# Side-chain replacements in an antibody Fv against an Aeromonas DUF4376 protein

The target was a DUF4376 domain-containing protein from Aeromonas, possibly a single domain of it: MSIDWSKMRTPADLATEQAMADYEAWKVERQARVDALVVEVDGMTFDGNEISTRRMADMIAGADDLADTTEWTLADNGVSVVTIRQLKAALRLATEARTAIWNDGRPAKSFQS

The starting Fv, with VH and VL each numbered sequentially, was: VH: QVQLQESGPGLVKPSETLSLTCTVSGFSLIRNGHHWVRQAPGKGLEWLGVIYGGTDTYYNTPFTSRLTISVDTSKNQFSLKLSSVTAADTAVYYCARPDEKGDMHWGQGTLVTVSS VL: EIVLTQSPDFQSVTPKEKVTITCRASQSVHKNLHWYQQKPDQSPKLLIKHASKLASGIPSRFSGSGSGTDFTLTINSLEAEDAATYYCQQVFGSPYTFGQGTKLEIK

Here is the predicted structure of the unmutated complex.
Amino acid sequence: MSIDWSKMRTPADLATEQAMADYEAWKVERQARVDALVVEVDGMTFDGNEISTRRMADMIAGADDLADTTEWTLADNGVSVVTIRQLKAALRLATEARTAIWNDGRPAKSFQS
Amino acid sequence: QVQLQESGPGLVKPSETLSLTCTVSGFSLIRNGHHWVRQAPGKGLEWLGVIYGGTDTYYNTPFTSRLTISVDTSKNQFSLKLSSVTAADTAVYYCARPDEKGDMHWGQGTLVTVSS
Amino acid sequence: EIVLTQSPDFQSVTPKEKVTITCRASQSVHKNLHWYQQKPDQSPKLLIKHASKLASGIPSRFSGSGSGTDFTLTINSLEAEDAATYYCQQVFGSPYTFGQGTKLEIK
């Protein structure tokens, strides 16, 4: 019985496969955290996912004053009256948290598909 | 469990800058507002300001020219600087922040005396 | 600035009685009002958030009600440990403001 060296995976091959698997697992795990993101402003829990933050940005852009108010559906699906200042704070917190999630434990990008 | 602890000098001379740090454990600084509140001896509570994230600050009106609140996420700390202090700034200073349910957690407070 | 006025400033109360403390805002804060308890030489402790929601670990004898400008904190059967100063706080408009406080003593 002879060893077929053509089927032998090198240490470099194994390291590349592990790096690709680590990157994919990191992407999936981080996206799940972003999708479930919540932030707290003045005792209210806001959804901080990408759809919610787009709606916050649109409402803020259309407002005339930080004291302006709107009804907003919170993370518990309860509706509250919120100010534009509160939406701005929620957007800031969610944007910074999302950046921190994507920076946490980022694997080396030594491969490219 | 969220825990907060204020630290800094207990005595500050008039016209100098009062500088305090709040160290937070058991929770991240990036998802909640971080508040400073003070209480002069025998008086009520006075809200000083809040920072949301790293840069979005709101200060009580009499303090807008003298107060700076900042965050150092690498140390899980947020700080207060109050410039040009007088005896009227003698108070117990508290840091406070909500948990994920919106329940406020407070530090134990630190007395700062402004005296010559 | 939104001014909060509490009533009464001081009250001496017999144990097991019902106590009511009011807070009036100078303009509507909707439900953005919290209630705090502070005992001597201690930090404030959150009792009620958003006008009526009981904070974690707070006894059910405490309750809050109101919306807009008129708010009430109720202690439904006062216990000796409830001797403290009580503050309302609005978090609707910056600057956030506290009421002047209501001191409760036990007879």

All structures, and all judgements of whether a change strengthened, weakened or preserved binding, came from computation rather than measurement.

## 1. VL F92L

VL F92, in CDR-L3, lay against target T69 and T83 and formed a backbone hydrogen bond with R85. Within the binder, the F92L change decreased predicted affinity, and the starting design remained the running best. The variant could not be placed reliably on the target, perhaps because leucine lacked the broad face of the aromatic ring.

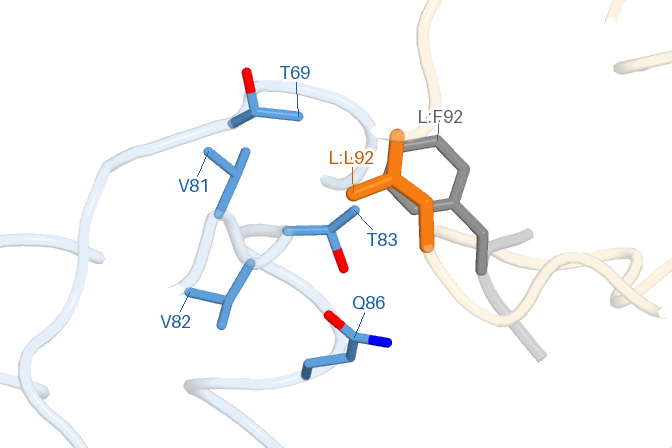
VL F92L, with the old side chain in gray, the new one in orange, and target T69, V81, T83 and Q86 in blue. Here and below, any dashes link polar atoms that lie close in one sampled model; the discussion ignores those that don't recur across predictions.

## 2. VH R31S and VL H30V

VH R31, in CDR-H1, shared a backbone-to-backbone hydrogen bond with target E40, while VL H30, in CDR-L1, rested on target V81. With both replaced, the binder was predicted to bind more loosely, and the pair was dropped. No dependable complex emerged, and the loss could not be assigned to either replacement.

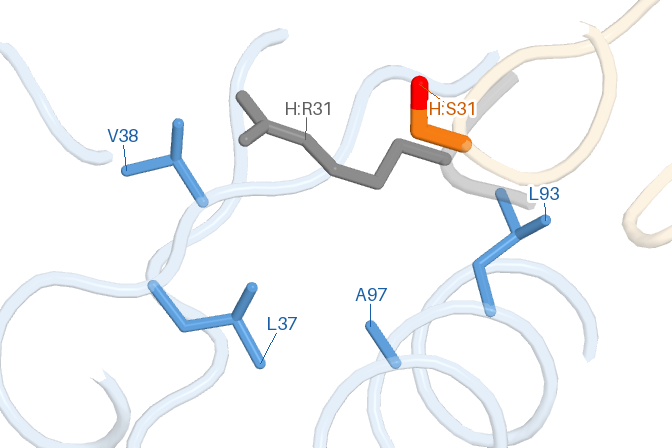
VH R31S beside target L37, V38, L93 and A97.

## 3. VH N32T/G54S

VH N32 only grazed target E40 and L93, and VH G54, in CDR-H2, made a backbone hydrogen bond to target E96. In the model, N32T/G54S appeared to leave the binder better at binding, and it became the running best.

VH T32 now packed against target E40, as did VH P98 in CDR-H3. VH S54 kept the backbone bond and added another hydrogen bond to target E96. A small hydroxyl donor suits a carboxylate, and threonine offers a compact packing surface, so either replacement or both may have helped.

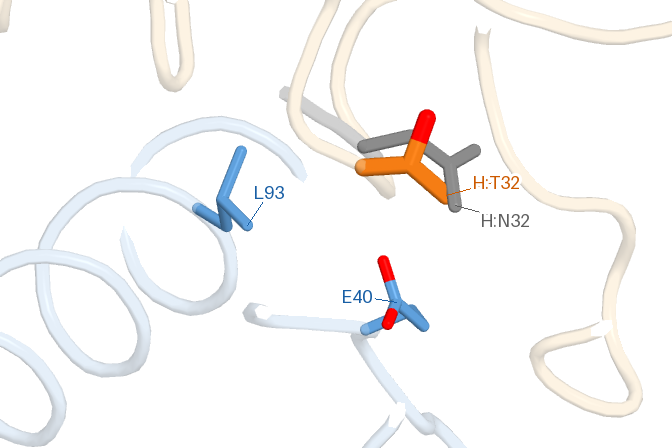
VH N32T beside target E40 and L93.

## 4. VH I30S/R31A

VH I30 touched target A97, and VH R31 lay against target L37 while bonding to the E40 backbone. Judged against the running best, the I30S/R31A variant's modelled hold was looser, and it was set aside. VH S30 made no consistent contact, whereas VH A31 met target V39 and kept the backbone bond. Shortening both side chains probably cost useful nonpolar surface.

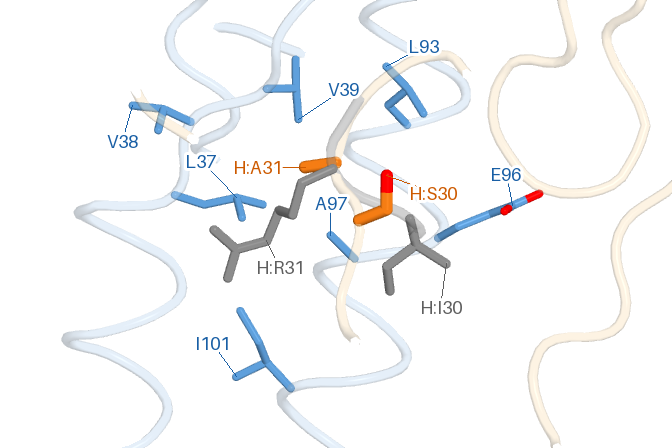
VH I30S/R31A with target L37, V39, L93 and A97.

## 5. VL H50K/Y96N

VL H50, in CDR-L2, contacted target G43 and M44 and hydrogen-bonded to the G43 backbone. VL Y96, in CDR-L3, both packed against and hydrogen-bonded to target D42 and R85. After H50K/Y96N, the binder showed a gain in predicted affinity, and both replacements were carried forward.

VL K50 merely brushed target D42, G43, M44 and S80, and VL N96 had no lasting contact. These sparser contacts did not explain the gain, and neither replacement was tested alone.

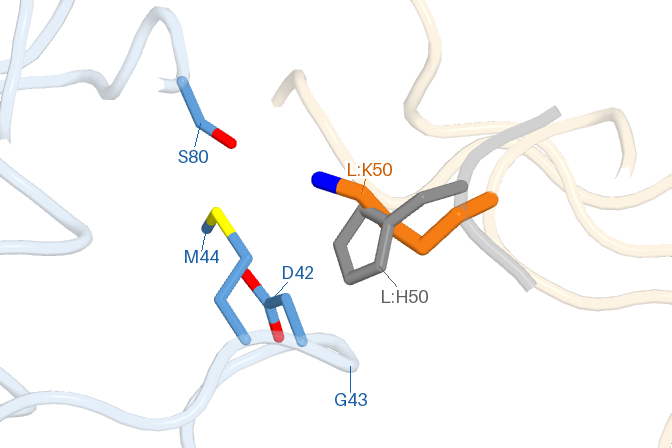
VL H50K near target D42, G43, M44 and S80.

## 6. VH G33L

VH G33, in CDR-H1, made only faint contact with target E40 and L93. With G33L, the binder ranked far below the running best in predicted binding, so glycine stayed. No credible bound arrangement was found. Glycine has no side chain and permits unusual backbone angles, so leucine may have crowded the site or distorted the loop.

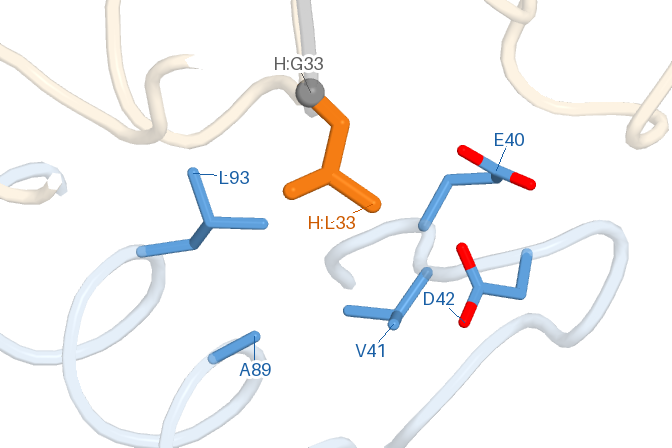
VH G33L laid onto the earlier design's pose, with target E40, V41, D42 and L93.

## 7. VH D56G

VH D56, in CDR-H2, formed a salt bridge with target K88 and leaned on R92. The D56G change left computed affinity about the same, and the running best was retained. VH G56 scarcely reached target R92, but neighbouring VH T55 gained a hydrogen bond to it. Either this bond compensated or the salt bridge contributed little, as is common for charge pairs exposed to water.

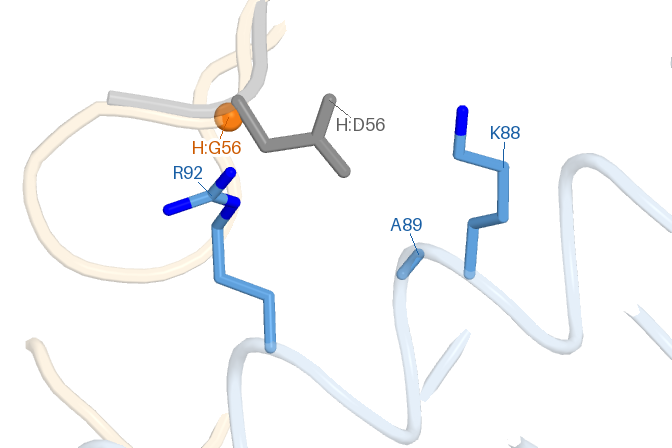
VH D56G beside target K88, A89 and R92.

## 8. VL V91Y

VL V91, in CDR-L3, sat against target D42 and made backbone hydrogen bonds to R85 and Q86. The V91Y variant was predicted to bind more loosely and was not kept. Tyrosine preserved the same contacts, so they offered no explanation, although its bulk may have been harder to accommodate.

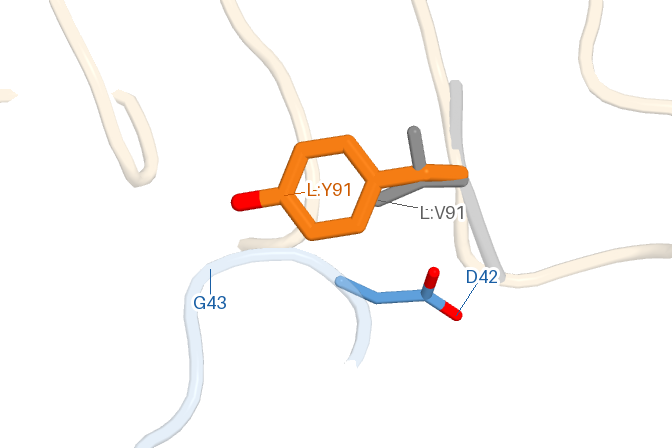
VL V91Y beside target D42 and G43.

## 9. VH Y52Q

VH Y52, in CDR-H2, covered target V41, A89 and L93 and hydrogen-bonded to D42. In the model, Y52Q appeared to leave the binder worse at binding, and tyrosine was retained. Glutamine kept only the contact with target A89, although VH R31 now reached target L93. Tyrosine probably suited this site by offering both a ring to the nonpolar patch and a hydroxyl to the adjacent carboxylate.

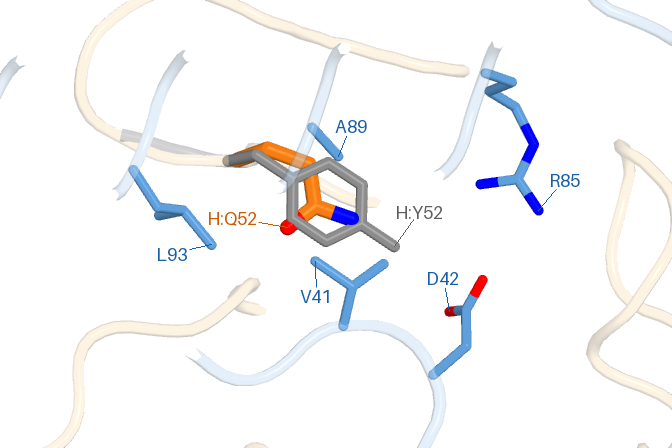
VH Y52Q among target V41, D42, A89 and L93.

## 10. VH T32H/S54R

VH T32 packed against and hydrogen-bonded to target E40, while VH S54 bonded to target E96 through both backbone and side chain. Against the running best, the T32H/S54R variant's predicted hold was far looser, and it was discarded.

VH H32 still touched target E40, and VH R54 lay against target E96 with the backbone bond intact. Both hydroxyl hydrogen bonds were gone, however, and arginine formed no salt bridge in exchange. Close fit at these glutamates therefore seemed to matter more than opposite charge, though the two replacements were not separated.

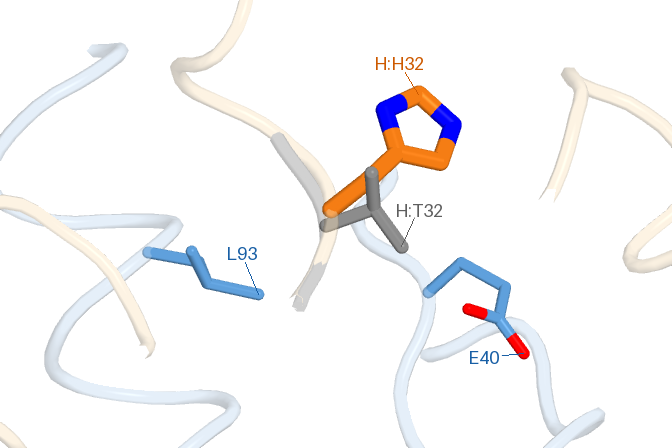
VH T32H beside target E40 and L93.

## 11. VH T32V/G33R

VH T32 engaged target E40 through packing and a hydrogen bond, and VH G33 lightly touched target E40 and L93. After T32V/G33R, the binder showed a large loss in computed affinity, leaving the running best unchanged. Its position on the target was uncertain. Valine removed a hydroxyl, but step 6 suggested that a bulky residue at VH 33 could alone have been enough.

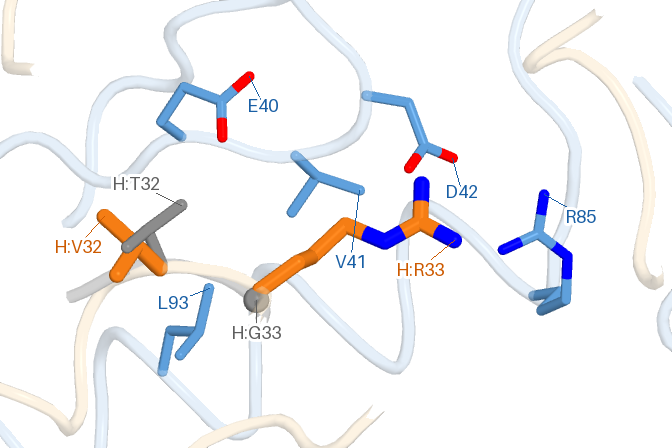
VH T32V/G33R laid onto the earlier design's pose, with target E40, D42, R85 and L93.

## 12. VH G53L

VH G53, in CDR-H2, skimmed target R92, L93 and E96. With G53L, the binder was predicted to rank far below the running best, and the replacement was rejected.

Leucine made only marginal contact with target L93 and E96. Elsewhere, VH R31 met target L93, salt bridges joined VH D56 to target R92 and VL K53 to target D76, and VL F92 lost its backbone bond to target R85. Changes across both chains suggested that the added bulk had shifted the Fv into a poorer fit, despite the new contacts.

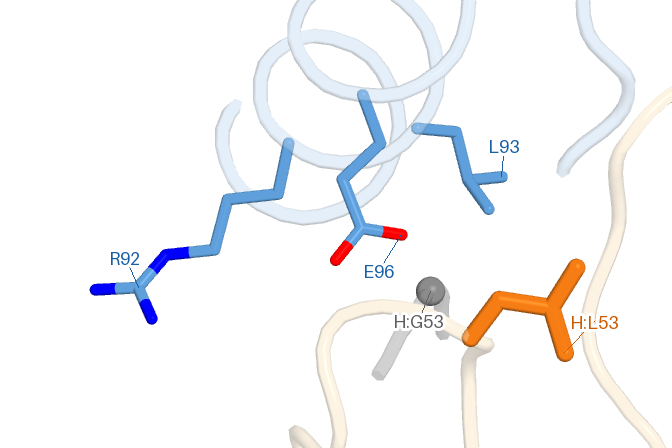
VH G53L near target R92, L93 and E96.

## 13. VH G33Y/Y52R

VH G33 lay just within reach of target E40 and L93, while VH Y52 spanned target V41, A89 and L93 and bonded to D42. The G33Y/Y52R change greatly decreased predicted affinity and was not adopted. No trustworthy complex was obtained. Crowding at VH 33 and loss of the ring at VH 52 were both plausible causes, given steps 6 and 9.

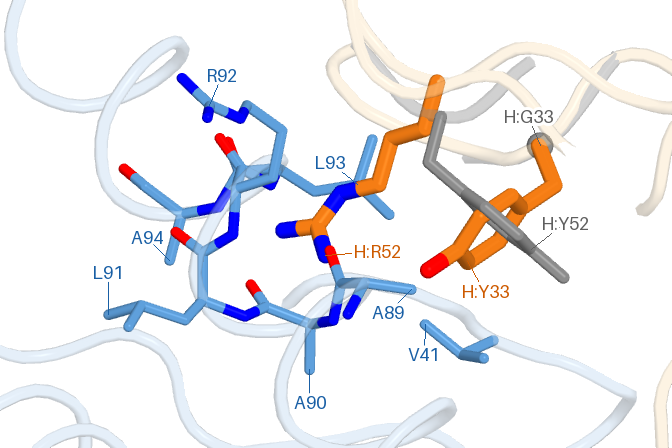
VH G33Y/Y52R laid onto the earlier design's pose, with target V41, A89, R92 and L93.

## 14. VH I30D/R31G

In the running best, VH I30 had no persistent contact, while VH R31 touched target A97 and bonded to the E40 backbone. With I30D/R31G, the binder was expected to bind more loosely, and the pair was dropped. VH D30 grazed target A100 and VH G31 kept the backbone bond, but the packing of VH 31 on target A97 and of VH P98 on target E40 disappeared. As in step 4, the backbone bond seemed insufficient without the surrounding packing.

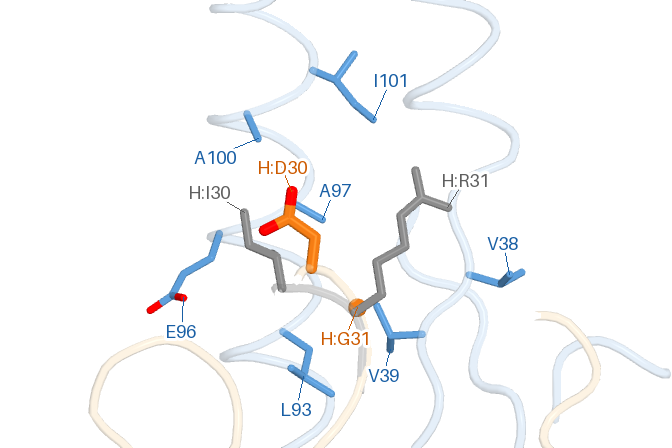
VH I30D/R31G with target V38, V39, A97 and A100.

## 15. VH Y52L and VL S94Y

VH Y52 contacted target V41, D42, A89 and L93, and VL S94, in CDR-L3, rested on target R85. In the model, the two replacements appeared to leave binding no better or worse, so the running best stood.

VH L52 retained only target A89, and VL Y94 still lay against target R85. VH R31 gained a hydrogen bond to the target V38 backbone, and VH D56 a salt bridge to target R92. VH Y58 traded its packing on target R85 for a hydrogen bond to R92. These adjustments, or the new VL ring, may have offset the contacts lost at VH 52, or leucine may simply have been tolerated.

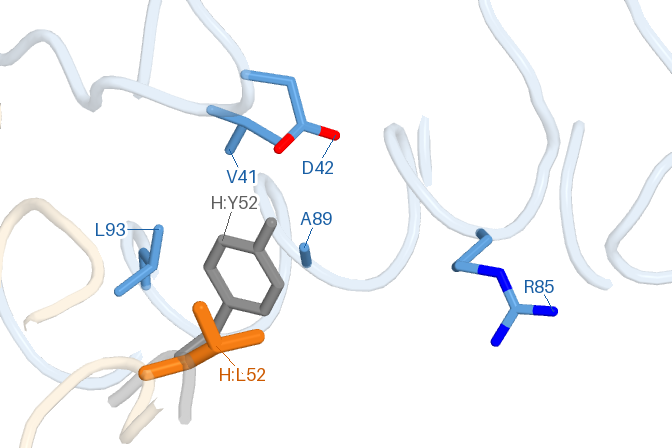
VH Y52L among target V41, D42, R85, A89 and L93.

## 16. VL N32Q

VL N32, in CDR-L1, made only glancing contact with target M44 and V81. Judged against the running best, the N32Q variant's modelled hold was firmer, and it was carried forward. Glutamine packed against target M44 and hydrogen-bonded to Q86 and the V81 backbone. Its extra methylene probably brought the same amide chemistry within reach of partners that asparagine had been too short to engage.

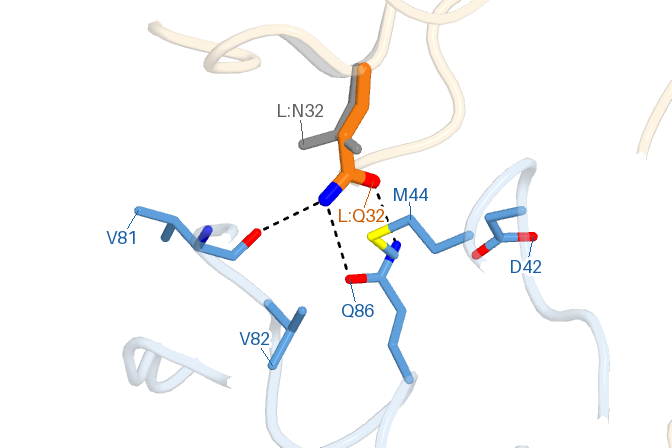
VL N32Q beside target M44, V81 and Q86.

## 17. VH Y52L and VL Q32T

VH Y52 covered target V41, A89 and L93 and bonded to D42, while VL Q32 engaged target M44, V81 and Q86. After both replacements, the binder showed a large loss in predicted affinity, and the running best was kept. The variant had no well-defined placement. Threonine was probably too short to reproduce the glutamine contacts, and VH Y52L lacked the VL tyrosine that had accompanied it in step 15, but their shares of the loss were unresolved.

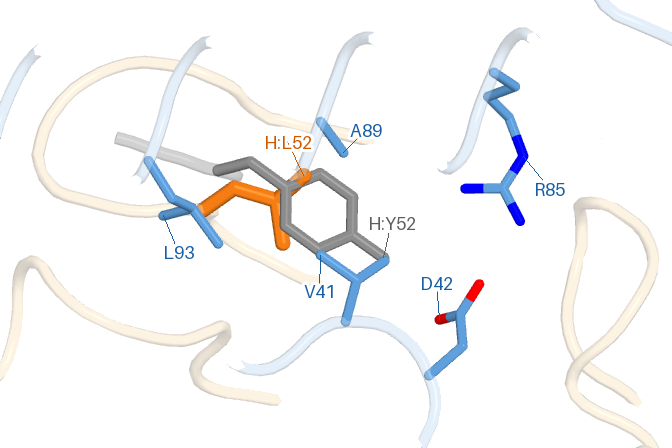
VH Y52L with target V41, D42, A89 and L93.

## The best design and what the predictions favored

The best design, from step 16, carried VH N32T/G54S and VL N32Q/H50K/Y96N: VH: QVQLQESGPGLVKPSETLSLTCTVSGFSLIRTGHHWVRQAPGKGLEWLGVIYGSTDTYYNTPFTSRLTISVDTSKNQFSLKLSSVTAADTAVYYCARPDEKGDMHWGQGTLVTVSS VL: EIVLTQSPDFQSVTPKEKVTITCRASQSVHKQLHWYQQKPDQSPKLLIKKASKLASGIPSRFSGSGSGTDFTLTINSLEAEDAATYYCQQVFGSPNTFGQGTKLEIK

It ranked far above the start in predicted binding, and its interface was modelled with moderate confidence.

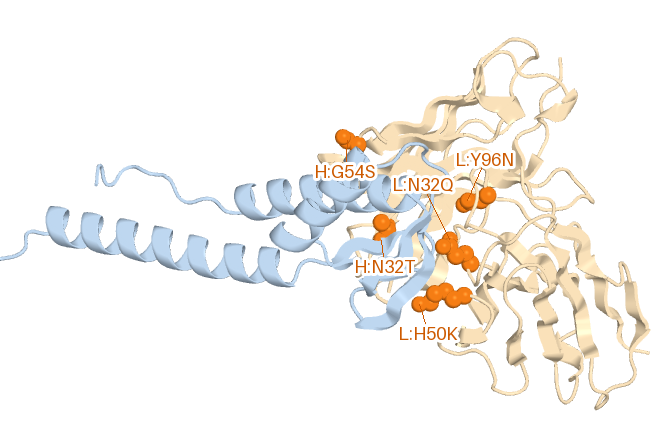
The whole final complex, with the target in pale blue, the binder in pale orange and the side chains that differ from the start as orange spheres.

On VH, the predictions favored tyrosine at 52, covering target V41, A89 and L93 and bonding to D42; leucine matched it only alongside VL S94Y. They also favored small hydroxyl residues at VH 32 and 54, judged as a pair, facing target E40 and E96. Isoleucine and arginine were preferred together at VH 30 and 31, where packing supplemented a backbone bond to target E40.

On VL, they favored glutamine at 32, long enough to reach target M44, V81 and Q86. Compact valine at VL 91 and aromatic phenylalanine at VL 92 suited the loop whose backbone bonded to target R85 and Q86. Lysine at VL 50 with asparagine at VL 96 was preferred for reasons the contacts did not reveal, whereas the salt bridge from VH D56 appeared dispensable.

The clearest thing to avoid was bulk in place of VH G33 or G53, since every variant that introduced it was predicted to bind far worse. The predictions also disfavored enlarging VH 32 and 54 together, and shortening VH 30 and 31 together.